# A nanobody interface on a Rhodoferax DUF1902 protein

The surface covered here is a stretch of β-strands, with loops and a helix alongside, on the DUF1902 domain-containing protein from Rhodoferax sp. It mixes exposed hydrophobic side chains with charged ones, mostly acidic. The binder is a 114-residue nanobody. Every structure described, and every gain, loss or lack of change in binding, is a computational estimate and not a measurement.

Target sequence: MYRVGFPGWKIAARAGFPLHLRVAVHHDPEVDVYWATSTDLRGLVVEAKTMDALVNEVQCGIDTLLEDMFPSSAPIQPVTDLRIDRSVCAA

Starting nanobody: QVQLVESGGGLVQVGGSLRLSCVVSGSVDDEALMGWYRQAPGKRREMVADINFLGSTNYAGSVKGRFTISRDNAKKTSYLQMNNVKPEDTGVYYCRLLSEYAYWGQGTQVTVSS

In silico complex, binder last:
Amino acid sequence: MYRVGFPGWKIAARAGFPLHLRVAVHHDPEVDVYWATSTDLRGLVVEAKTMDALVNEVQCGIDTLLEDMFPSSAPIQPVTDLRIDRSVCAA
Amino acid sequence: QVQLVESGGGLVQVGGSLRLSCVVSGSVDDEALMGWYRQAPGKRREMVADINFLGSTNYAGSVKGRFTISRDNAKKTSYLQMNNVKPEDTGVYYCRLLSEYAYWGQGTQVTVSS
């Protein structure tokens, strides 16, 4: 699969090659919410109260950003690789 | 250094309207998520609304249809328009910015009086 954000990925996307992207998941313990970002897809920043809701927000965020980039094409649905940040337990 | 400064808080009558503003200063990604949280006395800080750089929004169910979030990317500012306010909307409202890091403002008090 071709990685989103790698050189030439927009050409691969238009040609119908399978795509993937990496999404980092964070937890904010102060407000007990999850949030997600991606270095592969700039502008993907979402937050949600539960992991189930976060997965939905990530998918919707990806769809919104890709529709903005590829407005005349069929929806592009990359495989999302969720990566969970390790947290350090504070004293 | 990133700073978030809220303004527009104060006293408002039940059923009234109030507009909050949050100005972001410092070097931050212009594709950041902007949002508002609130904290009522004795409660956890809760999400109210957020808006991404393309203008896509999310709202807490308790404020949907009454509150509107917007942003002006050129001014690095988010706005929370609060309409038809209720006593349960009383609390400290915090501006929030998400990019590589999570940032918070100092908060602005909103008090809904009957």
């Amino acid at each position: 699969m071709y990685r989103v954000g790698f050189p030439g990925w927009k050409i691969a996307a238009r040609a119908g090659f399978p795509l993937h992207l990496r999404v980092a998941v964070h937890h904010d313990p102060e407000v007990d919410v999850y949030w997600a970002t991606s270095t592969d897809l700039r502008g993907l920043v979402v937050e949600a109260k539960t992991m189930d809701a976060l997965v939905n927000e990530v998918q919707c965020g990806i769809d919104t950003l890709l529709e903005d980039m590829f407005p005349s094409s069929a929806p592009i649905q990359p495989v999302t690789d969720l990566r969970i940040d390790r947290s350090v337990c504070a004293a | 250094q990133v700073q978030l400064v809220e303004s527009g808080g104060g006293l408002v009558q039940v059923g009234g309207s109030l507009r909050l503003s949050c100005v972001v200063s410092g070097s931050v990604d212009d594709e950041a998520l902007m949002g508002w949280y609130r904290q009522a006395p004795g409660k956890r800080r809760e999400m109210v609304a957020d808006i991404n750089f393309l203008g896509s929004t999310n709202y807490a169910g308790s404020v949907k249809g009454r509150f509107t979030i917007s942003r002006d990317n050129a001014k690095k500012t988010s706005y929370l328009q609060m309409n038809n306010v209720k006593p349960e909307d009383t609390g400290v409202y915090y501006c929030r910015l998400l990019s590589e890091y999570a940032y918070w403002g100092q908060g602005t008090q909103v008090t809904v009086s009957s």

Residues are numbered sequentially along each chain, not by an antibody scheme. Mutations are always in the binder, and each variant is built on and compared with the template, the best design up to that point.

## The strand face and the helix

The first variant changes Leu33 to Phe in CDR1, Leu54 to Glu in CDR2 and Leu98 to Phe in CDR3. Leu33 and Leu98 both rest on the target's Val45 and Glu47, Leu98 also meets its Trp35, and Leu54 lies against its Asp68. Predicted affinity is far lower, and no reliable pose emerges. Two rings may crowd the strands, and Glu54 would bring negative charge toward an aspartate.

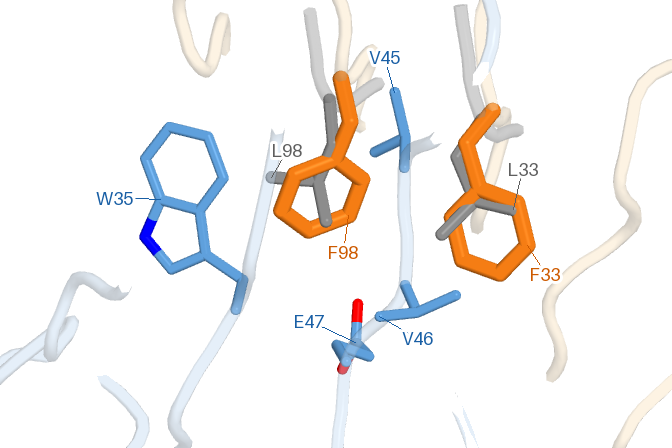
Leu98 to Phe and Leu33 to Phe beside the target's Trp35, Val45 and Glu47, with old side chains gray, new ones orange and target residues blue. The close-ups each come from a single predicted structure, whose polar contacts are dashed; the description keeps to bonds found in a majority of the models.

Next come Phe53 to Gly, Leu54 to Phe and Ala102 to Val. Phe53 covers the target's Gly43 and Leu65, Leu54 meets Asp68, and Ala102 only grazes Trp35. This variant is predicted to bind worse. Phe54 settles on the target's Thr64 and Leu65 and Val102 reaches Trp35, but Gly53 has no lasting contact and the binder's Glu31 loses its hold on Arg42 and its hydrogen bond to Gly43. The new packing apparently cannot repay these losses.

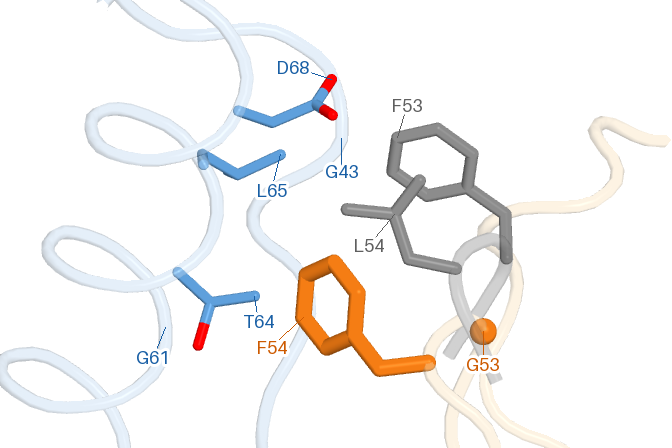
Leu54 to Phe and Phe53 to Gly, with the target's Gly43, Thr64, Leu65 and Asp68.

Another variant combines Leu33 to Gly, Asp50 to Lys and Phe53 to Gln. Leu33 and Phe53 supply packing at the target's Val45 and Leu65 respectively, while Asp50 sits near the like charge of its Glu47. The set is predicted to impair binding severely, and the complex cannot be modelled with confidence. Any benefit from reversing the charge may be swamped by removing two hydrophobic side chains.

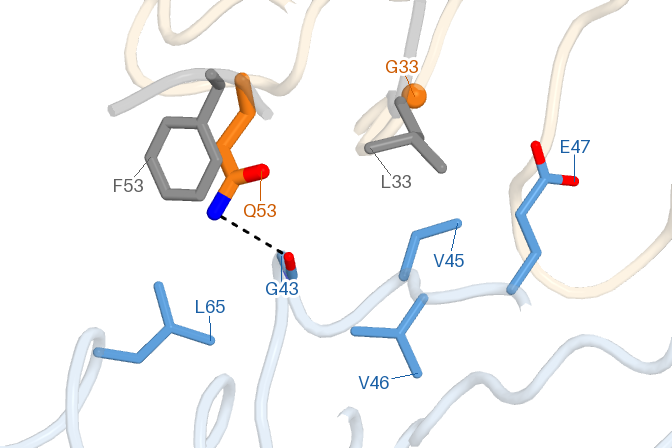
Phe53 to Gln and Leu33 to Gly, with the target's Gly43, Val45, Glu47 and Leu65.

## The acidic patch at Asp28 and Glu47

Within CDR3, Leu98 to Asn is paired with Ala102 to Tyr. The leucine lies across the target's Trp35, Val45 and Glu47, and the alanine hardly reaches Trp35. Predicted affinity is higher, and this variant becomes the template. Asn98 still packs on Trp35 and Val45 and adds a hydrogen bond to Glu47. Tyr102 packs on the target's Trp35 and Asp28 and hydrogen-bonds to the latter, while the binder's Arg96 gains packing on Glu47. Both new side chains seem suited to an aromatic surface flanked by carboxylates, though their contributions cannot be separated.

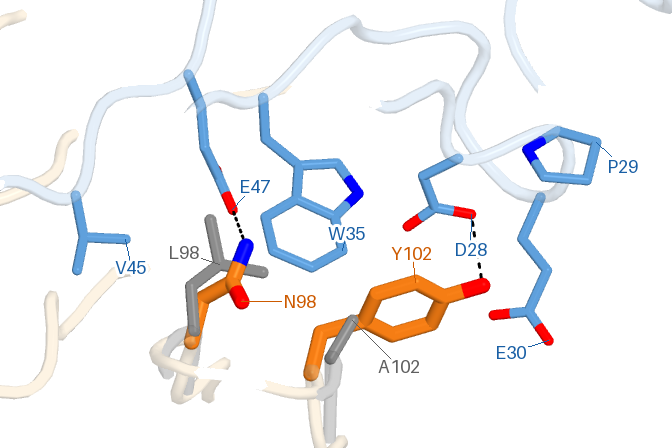
Leu98 to Asn and Ala102 to Tyr, with the target's Asp28, Trp35, Val45 and Glu47.

Asp50 to Tyr, Arg96 to Leu and Tyr101 to Phe follow. Arg96 forms salt bridges with the target's Asp28 and Glu47, Asp50 is near Glu47, and Tyr101 just brushes Trp35. The variant is predicted to bind much worse and has no dependable pose. Leaving two target carboxylates without their positive partner is a plausible cause.

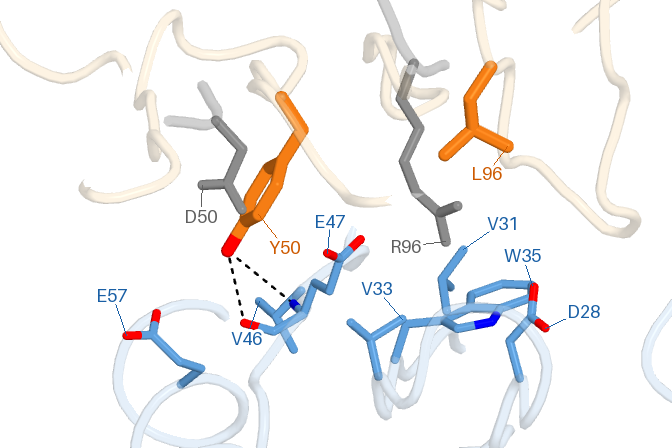
Asp50 to Tyr and Arg96 to Leu, with the target's Asp28, Trp35 and Glu47.

The next set is Leu33 to Arg, Phe53 to Tyr and Arg96 to Tyr. Leu33 lies along the target's Val45, Val46 and Glu47, Phe53 on Gly43 and Leu65, and Arg96 between Asp28 and Glu47. Predicted affinity is far lower, with the binder's placement uncertain. An arginine at 33 probably cannot stand in for the one at 96, and it puts charge against valines.

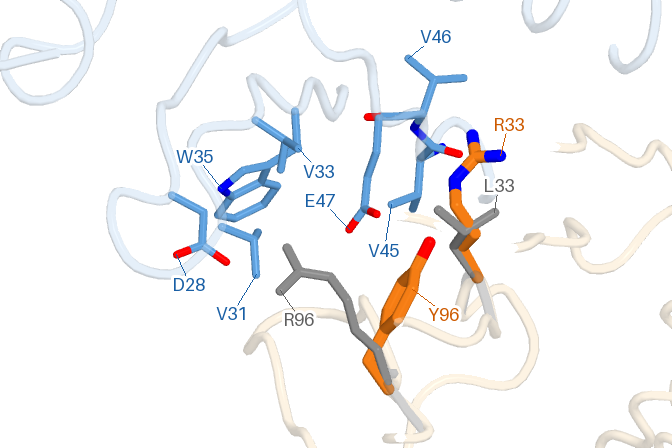
Arg96 to Tyr and Leu33 to Arg, laid onto the template's pose, with the target's Asp28, Val45, Val46 and Glu47.

## The Arg42 loop and neighbouring strands

Glu31 to Thr is tried with Glu100 to Trp and Tyr101 to Arg. In CDR1, Glu31 makes a salt bridge with the target's Arg42 and a hydrogen bond to its Gly43 backbone. The two CDR3 residues only skim Trp35. Together the mutations are predicted to improve binding, and all three enter the template.

Trp100 spreads over the target's Ala24, His26, Thr37, Ser38 and Thr39, and the binder's Asn98 and Ser99 backbone gain hydrogen bonds to Trp35, although Asn98 leaves Val45. Thr31 keeps packing on Gly43, the binder's Asp30 takes up a salt bridge with Arg42, and Arg101 has no persistent partner. The broad indole contact is the likeliest source of the gain, but it is not tested alone.

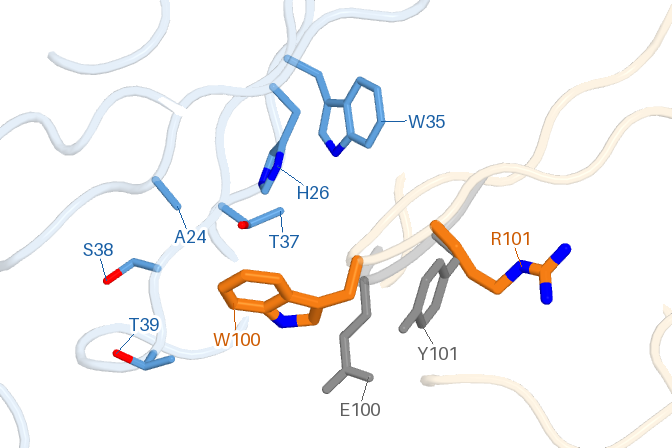
Glu100 to Trp and Tyr101 to Arg, with the target's Ala24, His26, Trp35, Thr37, Ser38 and Thr39.

In CDR1, Asp30 to Trp and Thr31 to Asp replace the residues touching the target's Arg42 and Gly43 respectively. The variant is predicted to bind far worse. Asp31 pairs with Arg42 and packs on Gly43, but Trp30 finds no stable contact. The binder's Asn98 loses its hydrogen bond to Trp35, and Trp100 loses Ala24. Moving the acid along by one position apparently does not compensate, perhaps because CDR3 is disturbed too.

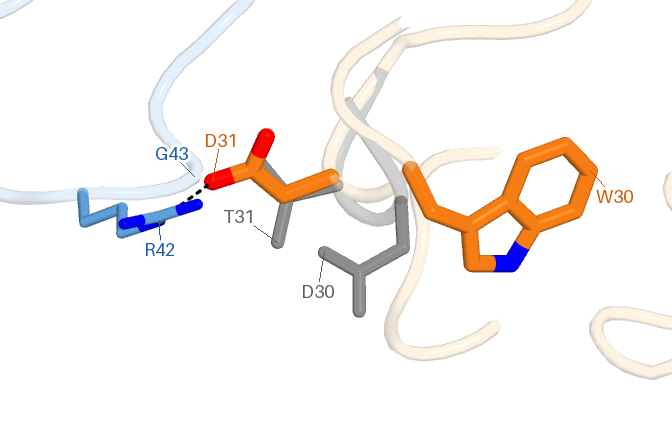
Thr31 to Asp and Asp30 to Trp, with the target's Arg42 and Gly43.

Asp30 to Gln, Arg96 to Met and Asn98 to Phe span CDR1 and CDR3. Asp30 pairs with the target's Arg42, Arg96 with Asp28 and Glu47, and Asn98 hydrogen-bonds to Trp35 and Glu47. Predicted affinity is much lower, and no convincing complex forms. Losing so many polar pairings at once could account for it.

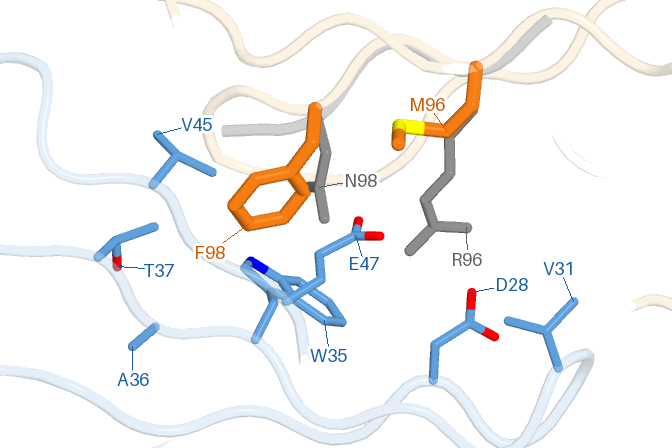
Asn98 to Phe and Arg96 to Met, laid onto the template's pose, with the target's Asp28, Trp35, Val45 and Glu47.

The next variant carries Asp29 to Thr, Asn58 to His and Arg96 to Lys. Asp29 is another partner of the target's Arg42, Asn58 hydrogen-bonds to its Glu57, and Arg96 spans Asp28 and Glu47. These mutations are predicted to impair binding greatly, leaving the pose unresolved. Lysine keeps the charge but may not bridge two acids as a guanidinium group can, though either other mutation could be responsible.

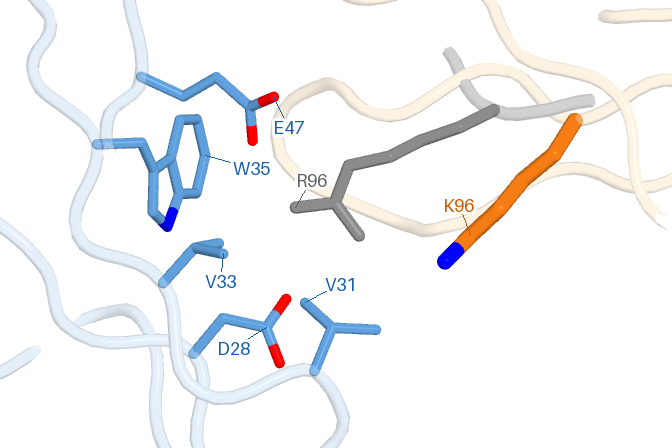
Arg96 to Lys, with the target's Asp28, Trp35 and Glu47.

## Trp35 and the rim of the site

Phe53 to Tyr is combined with Ser99 to Phe and Tyr102 to Lys. Phe53 rests on the target's Gly43 and Leu65, the Ser99 backbone bonds to Trp35, and Tyr102 covers Asp28, Glu30 and Trp35. The variant is predicted to bind much worse, with no trustworthy pose. Lysine offers the acids a charge but lacks a ring for Trp35, and Phe99 may be too bulky.

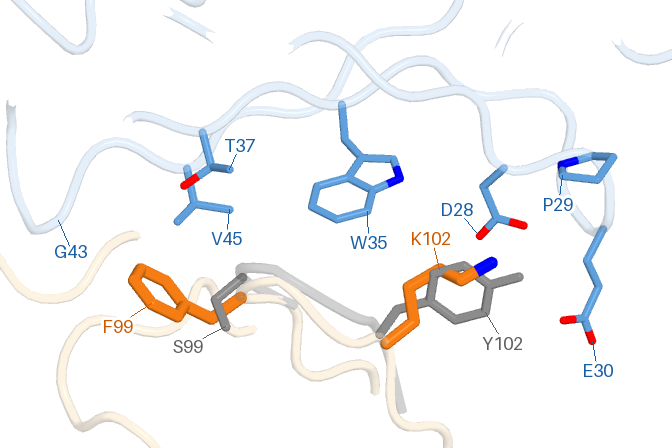
Tyr102 to Lys and Ser99 to Phe, with the target's Asp28, Glu30, Trp35 and Thr37.

Asn98 to Leu, Trp100 to Glu and Tyr102 to Ala restore three starting residues. In the template, Asn98 bonds to the target's Trp35 and Glu47, Trp100 covers the patch around His26, and Tyr102 bonds to Asp28. Predicted affinity is lower. Leu98 packs on Trp35, Val45 and Glu47, but Glu100 and Ala102 scarcely reach the target, and the binder's Ser99 loses its hydrogen bond. This supports the value of the three template residues as a group.

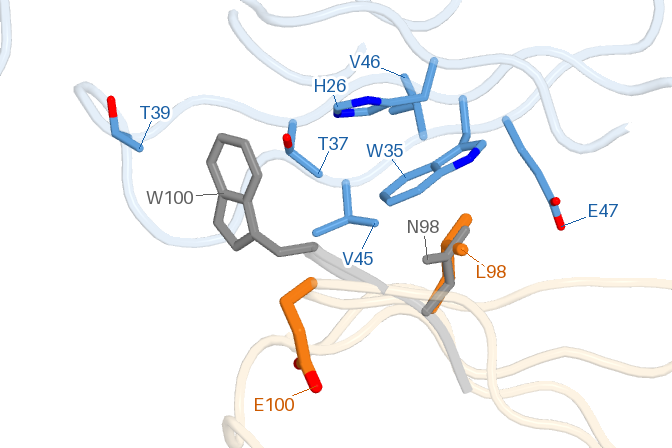
Asn98 to Leu and Trp100 to Glu, with the target's His26, Trp35, Thr37, Val45 and Glu47.

Then come Asn58 to Phe, Arg96 to Ser and Ser99 to Lys, at positions that bond to the target's Glu57, its Asp28 and Glu47, and its Trp35, respectively. The set is predicted to impair binding severely and yields no credible placement. The lost salt bridges are again suspect, and Lys99 may also bring positive charge toward the target's Arg42.

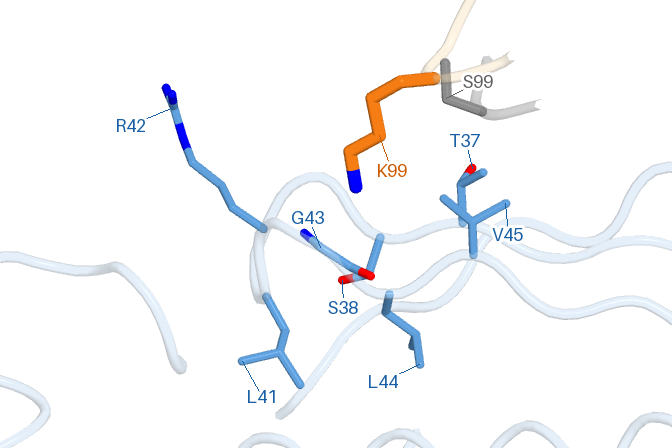
Ser99 to Lys, with the target's Thr37, Ser38, Arg42, Gly43 and Val45.

Asp50 to Asn is paired with Tyr102 to Leu. Asp50 lies near the target's Glu47, while Tyr102 bonds to Asp28 and packs on it, Glu30 and Trp35. This variant is predicted to bind worse. Asn50 hardly touches Glu47, and Leu102 keeps packing on Asp28 and Trp35 without the hydrogen bond. The binder's Asn98 and Ser99 lose their bonds to Trp35, and Trp100 loses Ala24. A looser CDR3 may outweigh any relief of repulsion.

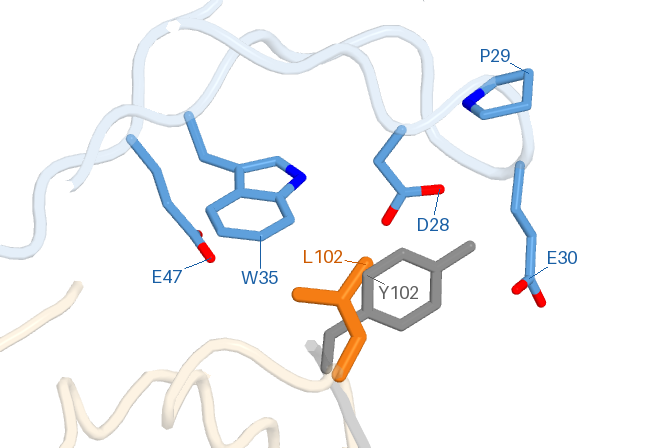
Tyr102 to Leu, with the target's Asp28, Glu30, Trp35 and Glu47.

Asn98 to Leu and Tyr102 to Ala return, now with Trp100 to Asp, replacing side chains that run from the target's Glu47 across Trp35 to Asp28 and His26. Predicted affinity is lower. Leu98 packs as before, while Asp100 and Ala102 make only glancing contact and the binder's Ser99 loses its bond to Trp35. Like glutamate, aspartate seems a poor substitute for the broad indole.

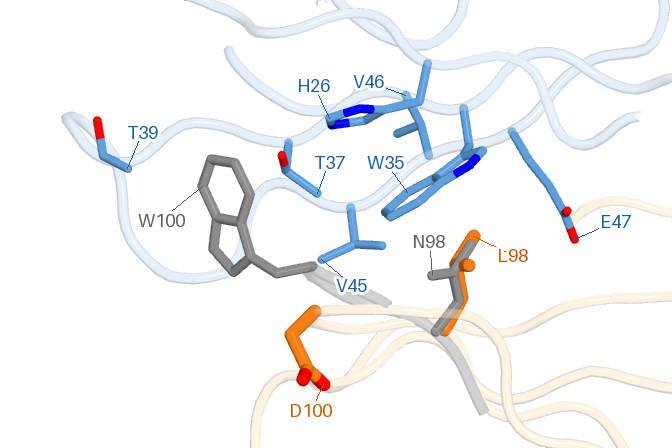
Asn98 to Leu and Trp100 to Asp, with the target's His26, Trp35, Thr37, Val45 and Glu47.

Asp30 to Leu, Thr31 to Val and Ser56 to Ala replace a salt bridge to the target's Arg42, packing on Gly43 and a faint touch on Thr64. The variant is predicted to bind far worse. Leu30 and Ala56 hold no contact, and Val31 only grazes Gly43. The binder's Leu33 and Asn98 gain packing on the target's Val46 and Val45 respectively, but Asn98 and Ser99 lose their bonds to Trp35, and Trp100 loses Ala24. As with Trp30, removing this acid may unsettle contacts well beyond CDR1.

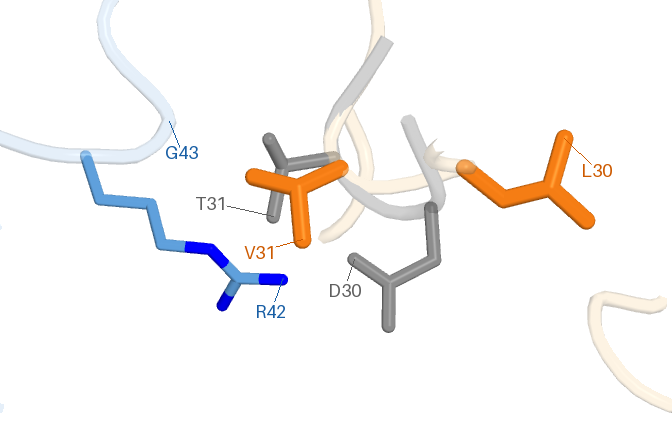
Thr31 to Val and Asp30 to Leu, with the target's Arg42 and Gly43.

## The whole interface

The best design carries Glu31 to Thr, Leu98 to Asn, Glu100 to Trp, Tyr101 to Arg and Ala102 to Tyr. It is predicted to bind far better than the starting nanobody, with moderate confidence in the modelled interface.

Final nanobody: QVQLVESGGGLVQVGGSLRLSCVVSGSVDDTALMGWYRQAPGKRREMVADINFLGSTNYAGSVKGRFTISRDNAKKTSYLQMNNVKPEDTGVYYCRLNSWRYYWGQGTQVTVSS

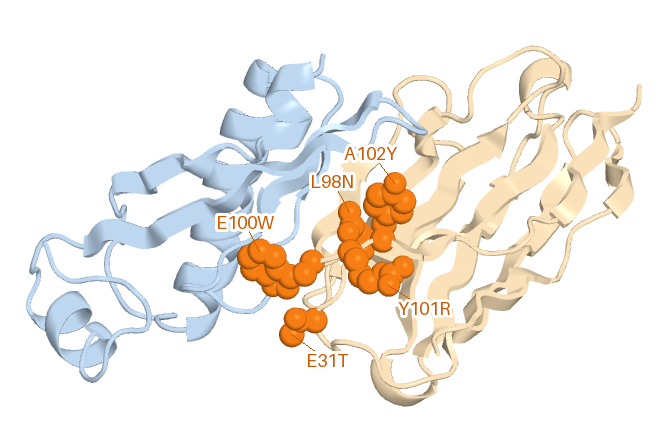
The final complex, with the target pale blue, the binder pale orange and side chains that differ from the start as orange spheres.

The predictions favor arginine at binder position 96, bridging the target's Asp28 and Glu47. Every variant replacing it, even with lysine, loses a reliable pose, although each carries other mutations too. Around the target's Trp35, they favor side chains that both pack and hydrogen-bond, asparagine at 98 and tyrosine at 102, with serine retained at 99. Tryptophan at 100 extends coverage to the target's His26 and Thr37 to Thr39.

At the edges, the predictions favor keeping the binder's Asp29 and Asp30 opposite Arg42, Leu33 on Val45, and Phe53 and Leu54 against the helix at Leu65. They argue against phenylalanine at 98, an acid in place of Trp100, and uncharged replacements for Asp30. The like-charge pairing of the binder's Asp50 with Glu47 looks improvable, but no variant altering it is predicted to bind better. Since mutations always come in groups, these preferences are firmer for the combination than for any one residue.